Scientist: The target is a 3-hydroxyacyl-[acyl-carrier-protein] dehydratase from Saccharothrix, or possibly one domain of it.

Its sequence is: MLLIDRVTALTPGESVEAIKAVTYTEPWYRGSTGPDLAYPLPLLLESWNQAAAVLVLATWAAEEAADRPTTVRQVGVPMLGSYGDVTLGRPVTPGDTMVHTVRIDKAQSDTMVLSGRTCVNNNVTLTVDRGIVIRRPMELLVALRAPSAS

The starting design is a 91-residue minibinder: MKDKIEYPLAIVTSDGTIYSFNDILDDEFVNAVKRLMKAIVENKPEVVKEVVEELKKKYPDKKILADPFRGGKIKDLETGKESPFLFIYLL

A model of the two together, with the target as the first chain:
């Protein structure tokens, strides 16, 4: 499920900006007749998470390219699982465009600490503090699948 | 590996409120998730384990990710309400 439309700024190792336009045609508004057209909180936070994932993957890819420019490596899979504090501001509704910003506050080994916000027309709708990302090896996840003869 | 992407399903706050964007699987799922969040808030780890195992048995093919450590604290600035939350995914 893709919840960002465009990356508008990206500095690997530092920050990202991404946007998502919210429309009435999105599936979660199907059949809605009530006054509450607020963008669902799970999707709001996950939209911010996807902007964060772009930053994290770009940062890991830049590290890999600098280290081994002639070989292909898997950069890993970001797991954003823990948030220190999340603040929910004004509702996001159809017709709004969310602007996500994410920065890397700290990076050590396979862990990054992130923070940022989501804004609509310069009004803050979401803040995230101490978002924790852990790098997971792709091959470990494949090895945990059932069945095959390997 | 496309099937490694986790999809959001719901956020549950400590008062048992469920934020979702699609039809949740069924009433049994909703009740189990509410019990899970209550057990986390009340610091009852044996109940947490029981509910997680119940979800795995009830929905073995859905690959529901209900990790009790995936969450945080959320504050709603309009109401001033502040609570722990759990983020539930579909794998």
């Amino acid at each position: 499920m893709l919840l960002i439309d465009r990356v508008t700024a990206l500095t690997p190792g530092e920050s990202v900006e991404a946007i998502k336009a919210v429309t009435y045609t999105e599936p979660w508004y199907r059949g809605s007749t009530g006054p509450d057209l607020a963008y669902p909180l799970p999707l709001l936070l996950e939209s911010w998470n996807q902007a964060a994932a772009v930053l994290v993957l770009a940062t890991w890819a830049a590290e890999e390219a600098a280290d081994r420019p002639t070989t292909v490596r898997q950069v890993g899979v970001p797991m954003l699982g823990s948030y220190g504090d999340v603040t929910l501001g004004r509702p996001v509704t159809p017709g709004d465009t969310m602007v996500h910003t994410v920065r890397i506050d700290k990076a050590q080994s396979d862990t990054m600490v992130l923070s940022g916000r989501t804004c609509v027309n310069n009004n803050v709708t979401l803040t995230v503090d101490r978002g924790i990302v852990i790098r997971r090896p792709m091959e470990l996840l494949v090895a945990l699948r059932a069945p095959s003869a390997s | 590996m496309k099937d490694k992407i986790e999809y959001p399903l719901a956020i549950v706050t400590s008062d048992g409120t469920i934020y979702s964007f699609n039809d949740i699987l069924d009433d049994e799922f909703v009740n189990a998730v509410k019990r899970l969040m209550k057990a986390i808030v009340e610091n009852k780890p044996e109940v947490v384990k029981e509910v997680v195992e119940e979800l795995k048995k009830k929905y073995p093919d859905k690959k529901i990710l209900a990790d009790p450590f995936r969450g945080g604290k959320i504050k709603d600035l309009e109401t001033g309400k502040e609570s722990p939350f759990l983020f539930i995914y579909l794998l």

Where does it sit?

Colleague: It covers a helical patch including target L41, P42 and E46, and pairs with the target strand around V86. The structures and the binding outcomes judged from them are all computed, not measured.

Scientist: What happens with F to Y at binder position 69, together with Y to R at position 89?

Colleague: Loop residue F69 grazes target G81 and S82, while strand residue Y89 hydrogen-bonds to target E46. The pair is predicted to be advantageous and gives us the working design. In a shifted pose, Y69 lies against target V142, R145, A146 and P147. R89 forms a salt bridge with target E46 and a hydrogen bond to the target's L80 backbone. Charge pairing plausibly helps, but neither mutation can take sole credit.

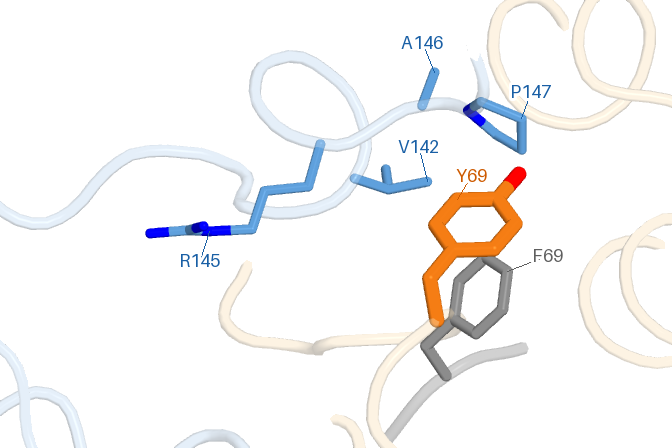
F to Y at position 69 beside target V142, R145, A146 and P147, with the old side chain gray, the new orange and the target blue. Here and below, any dashes link polar atoms that lie close in one sampled model; some don't hold up in repeat predictions, and the text doesn't count them.

Scientist: How about E to T at position 82?

Colleague: This strand glutamate has no stable target contact, yet replacing it is predicted to be severely damaging. Threonine has none either, and backbone hydrogen bonds from binder G72 and K73 to target Y83 and D85 disappear. Local contacts don't explain why.

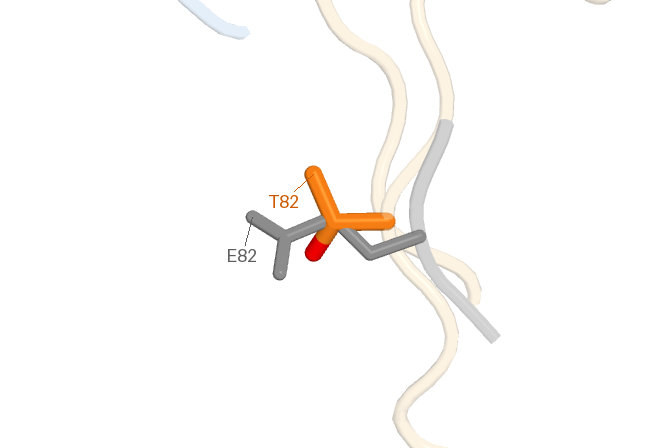
E to T at position 82, with no target residue close enough to draw.

Scientist: And D to K at position 76?

Colleague: D76, on the pairing strand, brushes target L88. The prediction is very damaging, with no reliable placement of the binder. Reversing the charge may unsettle that strand.

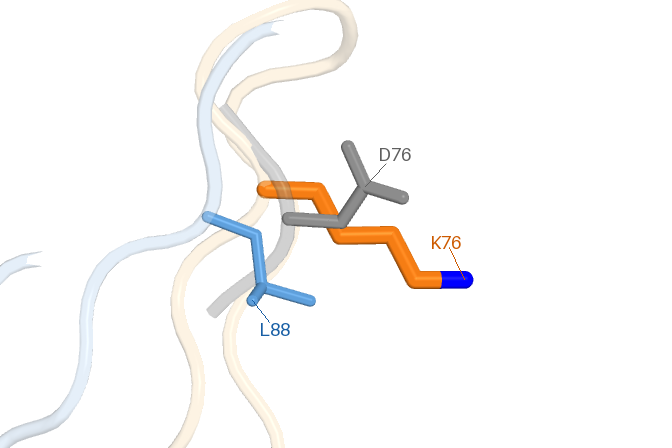
D to K at position 76, near target L88.

Scientist: What does Y to A at position 69 do?

Colleague: Y69 rests against the target's tail, including V142 and P147. Alanine is predicted to be highly damaging. The pose moves and A69 only skims target G81, suggesting that a methyl group cannot replace the ring's broad surface.

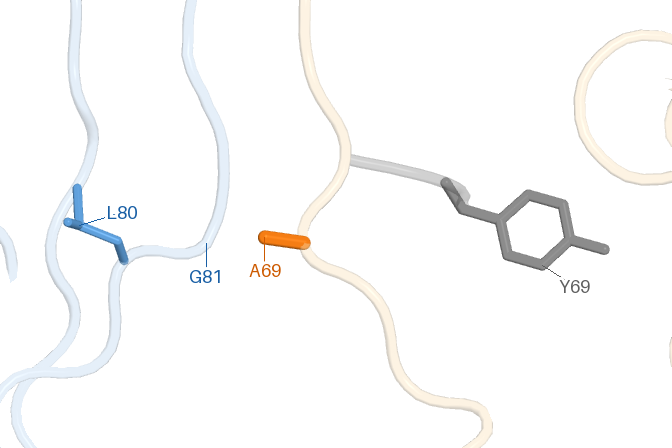
Y to A at position 69 near target L80 and G81, with the old binder overlaid on the new pose.

Scientist: What about N to M at position 22?

Colleague: From a loop, N22 hydrogen-bonds to the backbone of target W28. This mutation is predicted to be strongly damaging. The binder shifts and M22 finds no lasting contact, probably because its side chain cannot donate that hydrogen bond.

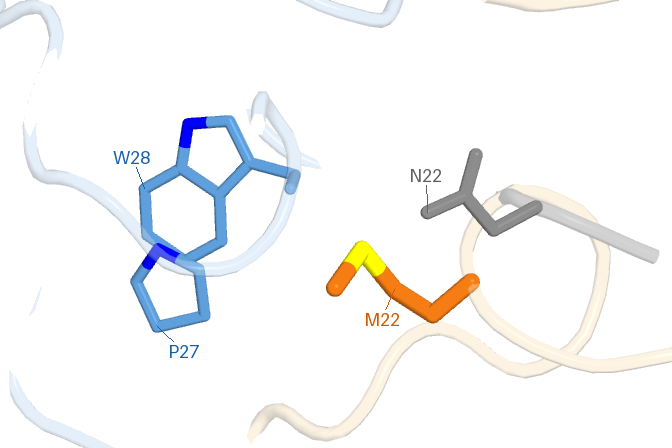
N to M at position 22 near target P27 and W28, with the old binder overlaid on the new pose.

Scientist: And K to R at position 73?

Colleague: K73 makes backbone hydrogen bonds with target D85 and V86. Arginine is predicted to be damaging. Its backbone pairs with target G84 and V86, while contacts elsewhere with target W28, E46 and S82 go. Despite keeping the charge, it may alter how the strand sits.

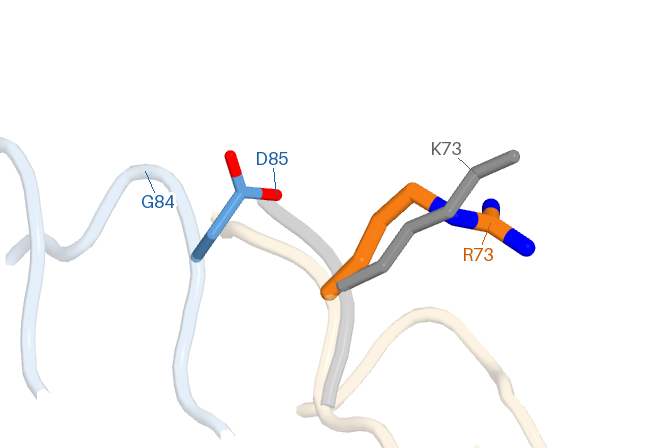
K to R at position 73, beside target G84 and D85.

Scientist: Suppose we combine F to N at position 21 with I to L at position 74?

Colleague: Loop residue F21 touches target W28, P40 and L43, and strand residue I74 meets target L41, V86 and L88. Together the mutations are predicted to be damaging. The pose changes, with N21 retaining only target L43, and L74 retaining target L41 and V86. Losing the aromatic ring could be responsible, but this mutant cannot separate the effects.

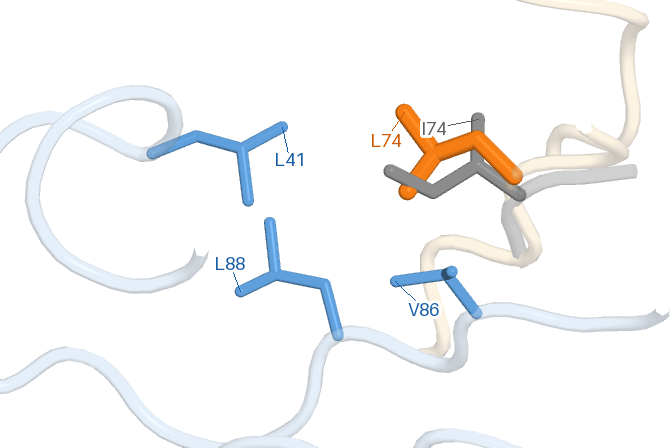
I to L at position 74, among target L41, V86 and L88.

Scientist: How does F to L at position 87 fare?

Colleague: F87 reaches from a strand to target P42, L45 and Y83. A severely damaging effect is predicted. Leucine only just reaches target L45, so it seems too small for this hydrophobic patch.

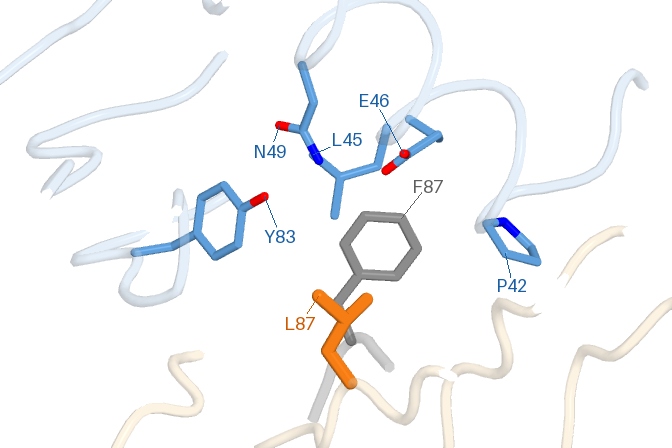
F to L at position 87, with target P42, L45, E46, N49 and Y83.

Scientist: What about L to F at position 77 plus F to Y at position 87?

Colleague: Loop residue L77 lies against target T87 and L88, pairing with the latter's backbone, and F87 covers that hydrophobic patch. The combination is predicted to be very damaging. No dependable pose emerges. Extra bulk at 77 or a buried hydroxyl at 87 might be responsible.

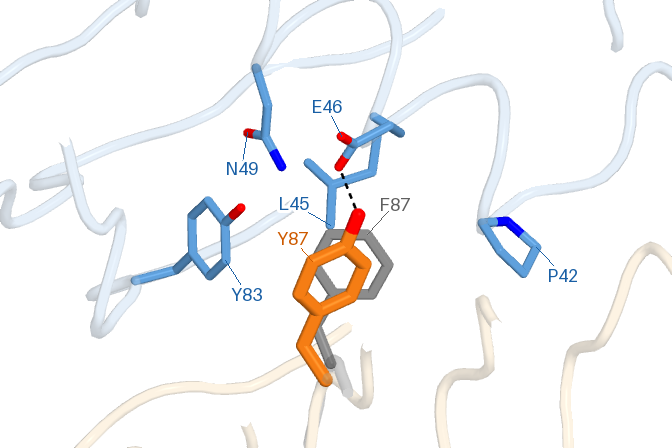
F to Y at position 87, with target P42, L45, E46, N49 and Y83.

Scientist: And R to F at position 89?

Colleague: R89 links target E46 and the target's L80 backbone. Phenylalanine is predicted to be highly damaging, leaving the binder's placement uncertain. Unlike arginine or the original tyrosine, it cannot hydrogen-bond to that glutamate, which likely matters.

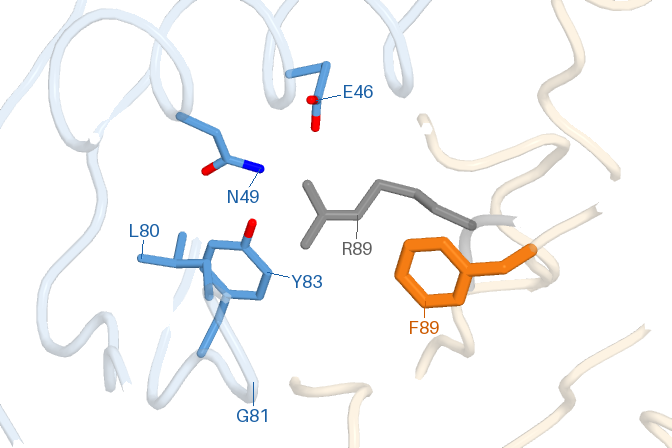
R to F at position 89, near target E46, N49, L80, G81 and Y83.

Scientist: What if R to Y at position 70 accompanies R to F at position 89?

Colleague: Loop residue R70 lightly touches target S82, Y83 and I132, while R89 holds its salt bridge. This too is predicted to be highly damaging, without a trustworthy pose. F89 alone does comparable harm, so the effect of Y70 is unclear.

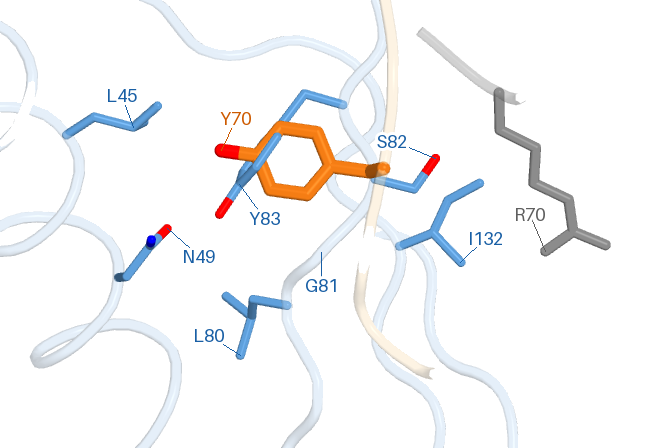
R to Y at position 70, overlaid on the earlier pose, near target residues including S82, Y83 and I132.

Scientist: How about S to E at position 20 with I to V at position 74?

Colleague: Loop residue S20 skirts target P40 and P42, and I74 contacts target L41, V86 and L88. The prediction is strongly damaging, with no convincing arrangement of the complex. A charge beside the prolines or reduced bulk at 74 could each contribute.

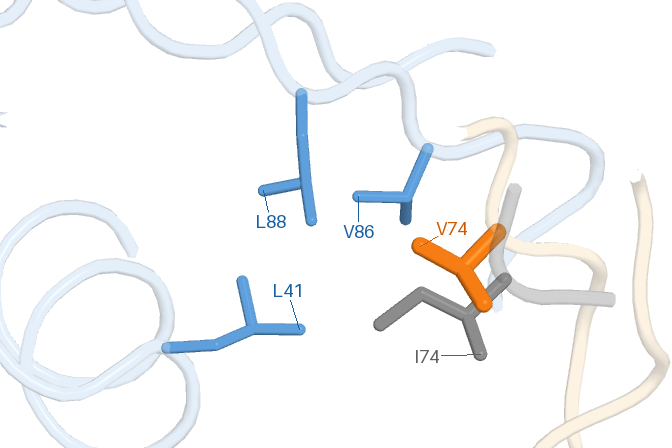
I to V at position 74, among target L41, V86 and L88.

Scientist: And L to S at position 65 with D to H at position 67?

Colleague: Strand residue L65 nestles against target M79, G81 and M138, while loop residue D67 hydrogen-bonds to target S82. Changing both is predicted to be severely damaging, and the pose is unresolved. The mutant may sacrifice both hydrophobic cover and a polar anchor.

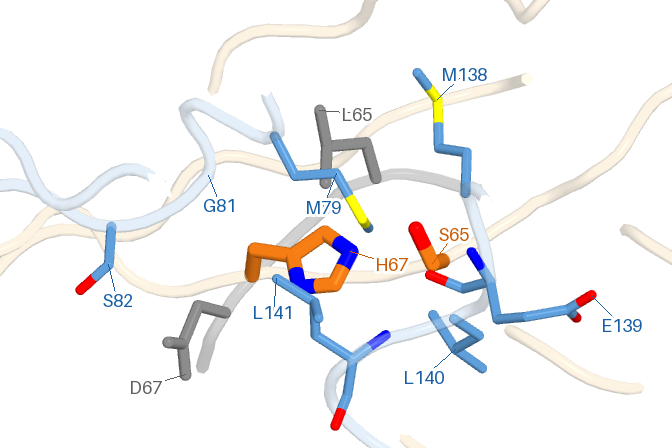
L to S at position 65 and D to H at position 67, overlaid on the earlier pose, near target residues including M79, S82 and M138.

Scientist: What comes of I to D at position 5?

Colleague: I5, in a loop, leans on target W28. Aspartate is predicted to be damaging. It makes no persistent contact, presumably because a short, charged side chain suits the indole face poorly.

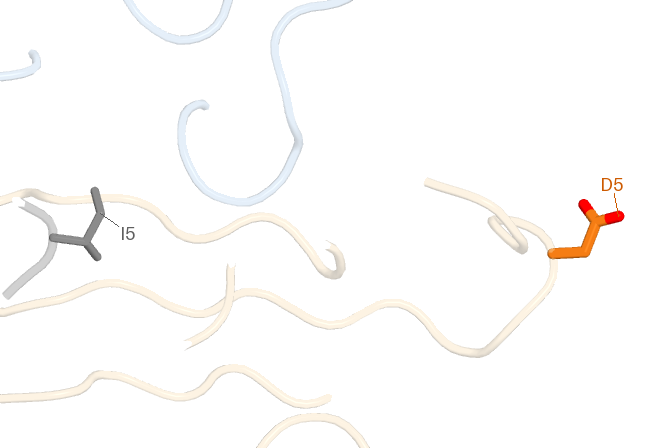
I to D at position 5, with the old binder overlaid on the new pose and no target residue close enough to draw.

Scientist: And S to V at position 20 plus I to F at position 64?

Colleague: Both are peripheral, S20 by target P40 and P42, and strand residue I64 by target E139, L140 and L141. The pair is predicted to be very damaging, yielding no reliable pose. Such faint contacts don't explain the loss.

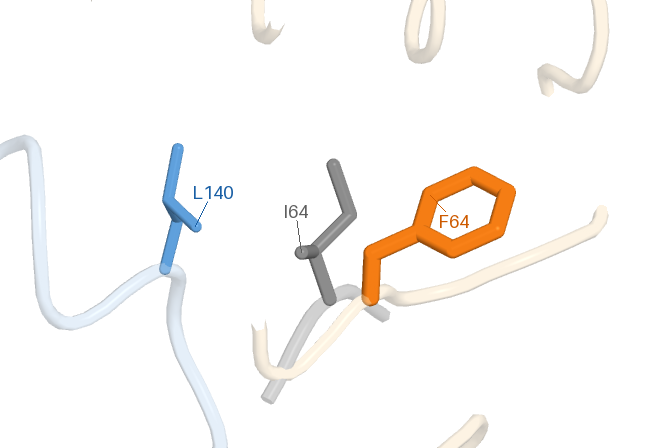
I to F at position 64, overlaid on the earlier pose, beside target L140.

Scientist: What does F to I at position 87 do?

Colleague: The ring spans target P42, L45 and Y83. Isoleucine is predicted to be strongly damaging. The binder moves, and I87 keeps only target Y83. As with leucine, being hydrophobic seems insufficient without the ring's reach.

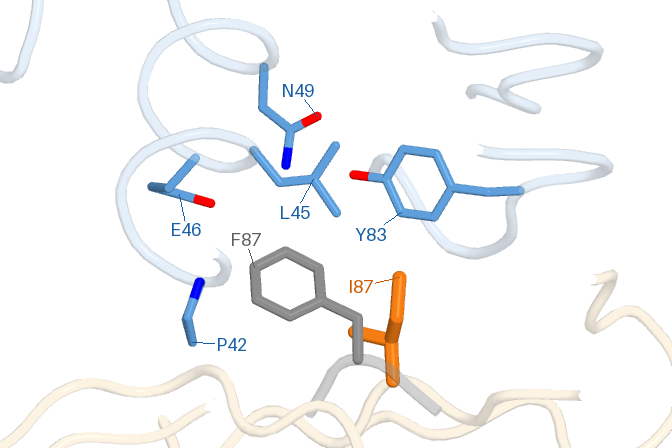
F to I at position 87, with target P42, L45, E46, N49 and Y83.

Scientist: How about F to I at position 21 with Y to T at position 69?

Colleague: F21 meets target W28, P40 and L43, and Y69 meets the target's tail. A severely damaging result is predicted. In an altered pose, I21 retains only target L43 and T69 grazes target S82. Either lost ring could matter.

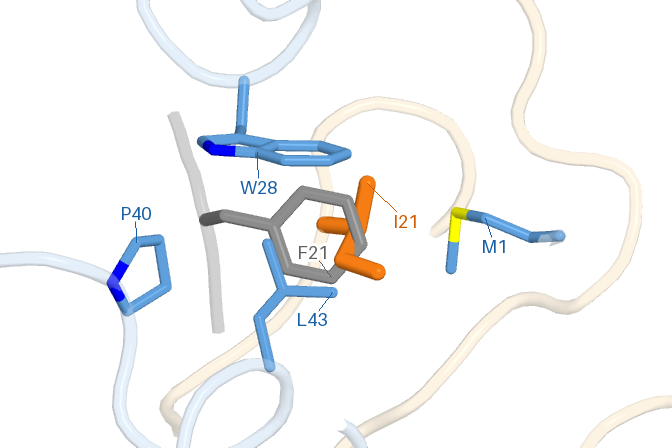
F to I at position 21, near target M1, W28, P40 and L43.

Scientist: And I to L at position 74 alone?

Colleague: I74 sits among target L41, V86 and L88. Leucine is predicted to be advantageous, so this mutant becomes the working design. L74 keeps those partners, binder K75 gains a salt bridge with target D85, and binder I24 reaches target P27. Leucine's different branching may seat the strand better. This also points to N21 as the likely liability in the earlier pairing with L74.

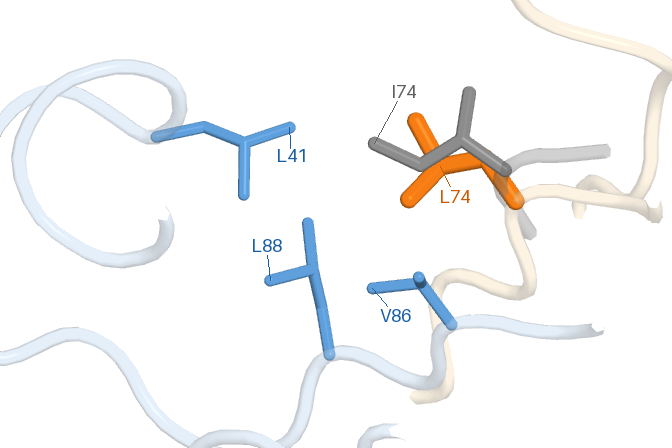
I to L at position 74, among target L41, V86 and L88.

Scientist: Which design comes out best overall?

Colleague: The one carrying Y69, L74 and R89. Its predicted binding is far better than the starting design's, and its interface is modelled with confidence.

Its sequence is: MKDKIEYPLAIVTSDGTIYSFNDILDDEFVNAVKRLMKAIVENKPEVVKEVVEELKKKYPDKKILADPYRGGKLKDLETGKESPFLFIRLL

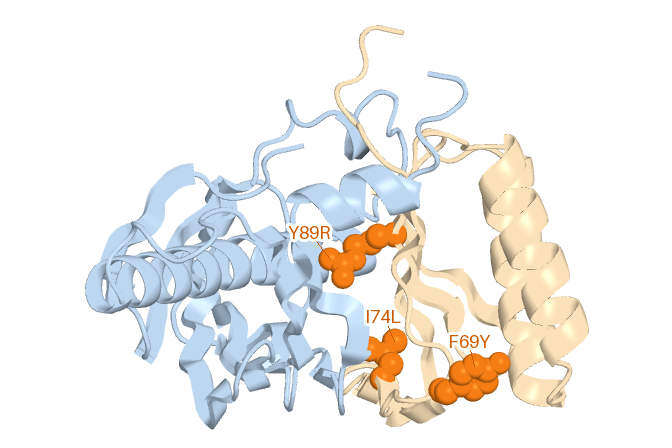
The whole final complex, with the target pale blue, the binder pale orange and side chains that differ from the start as orange spheres.

Scientist: So what does this target want from a binder?

Colleague: The predictions favor backbone pairing from binder positions 72 to 77 along target Y83 to L88, with leucine at 74 against target L41, V86 and L88. They favor phenylalanine at binder position 87 over target P42, L45 and Y83, and probably at 21 beside target P40 and L43. Binder position 5 prefers isoleucine to aspartate, and 69 prefers tyrosine to alanine, although its tail contacts are not evident in the final interface.

The favored polar links are binder R89 to target E46, binder N22 to the target's W28 backbone and, less certainly, binder D67 to target S82. The predictions argue against shrinking the aromatics or making those polar anchors hydrophobic. They also caution against assuming that binder residues with little target contact, such as D76 and E82, are free to change.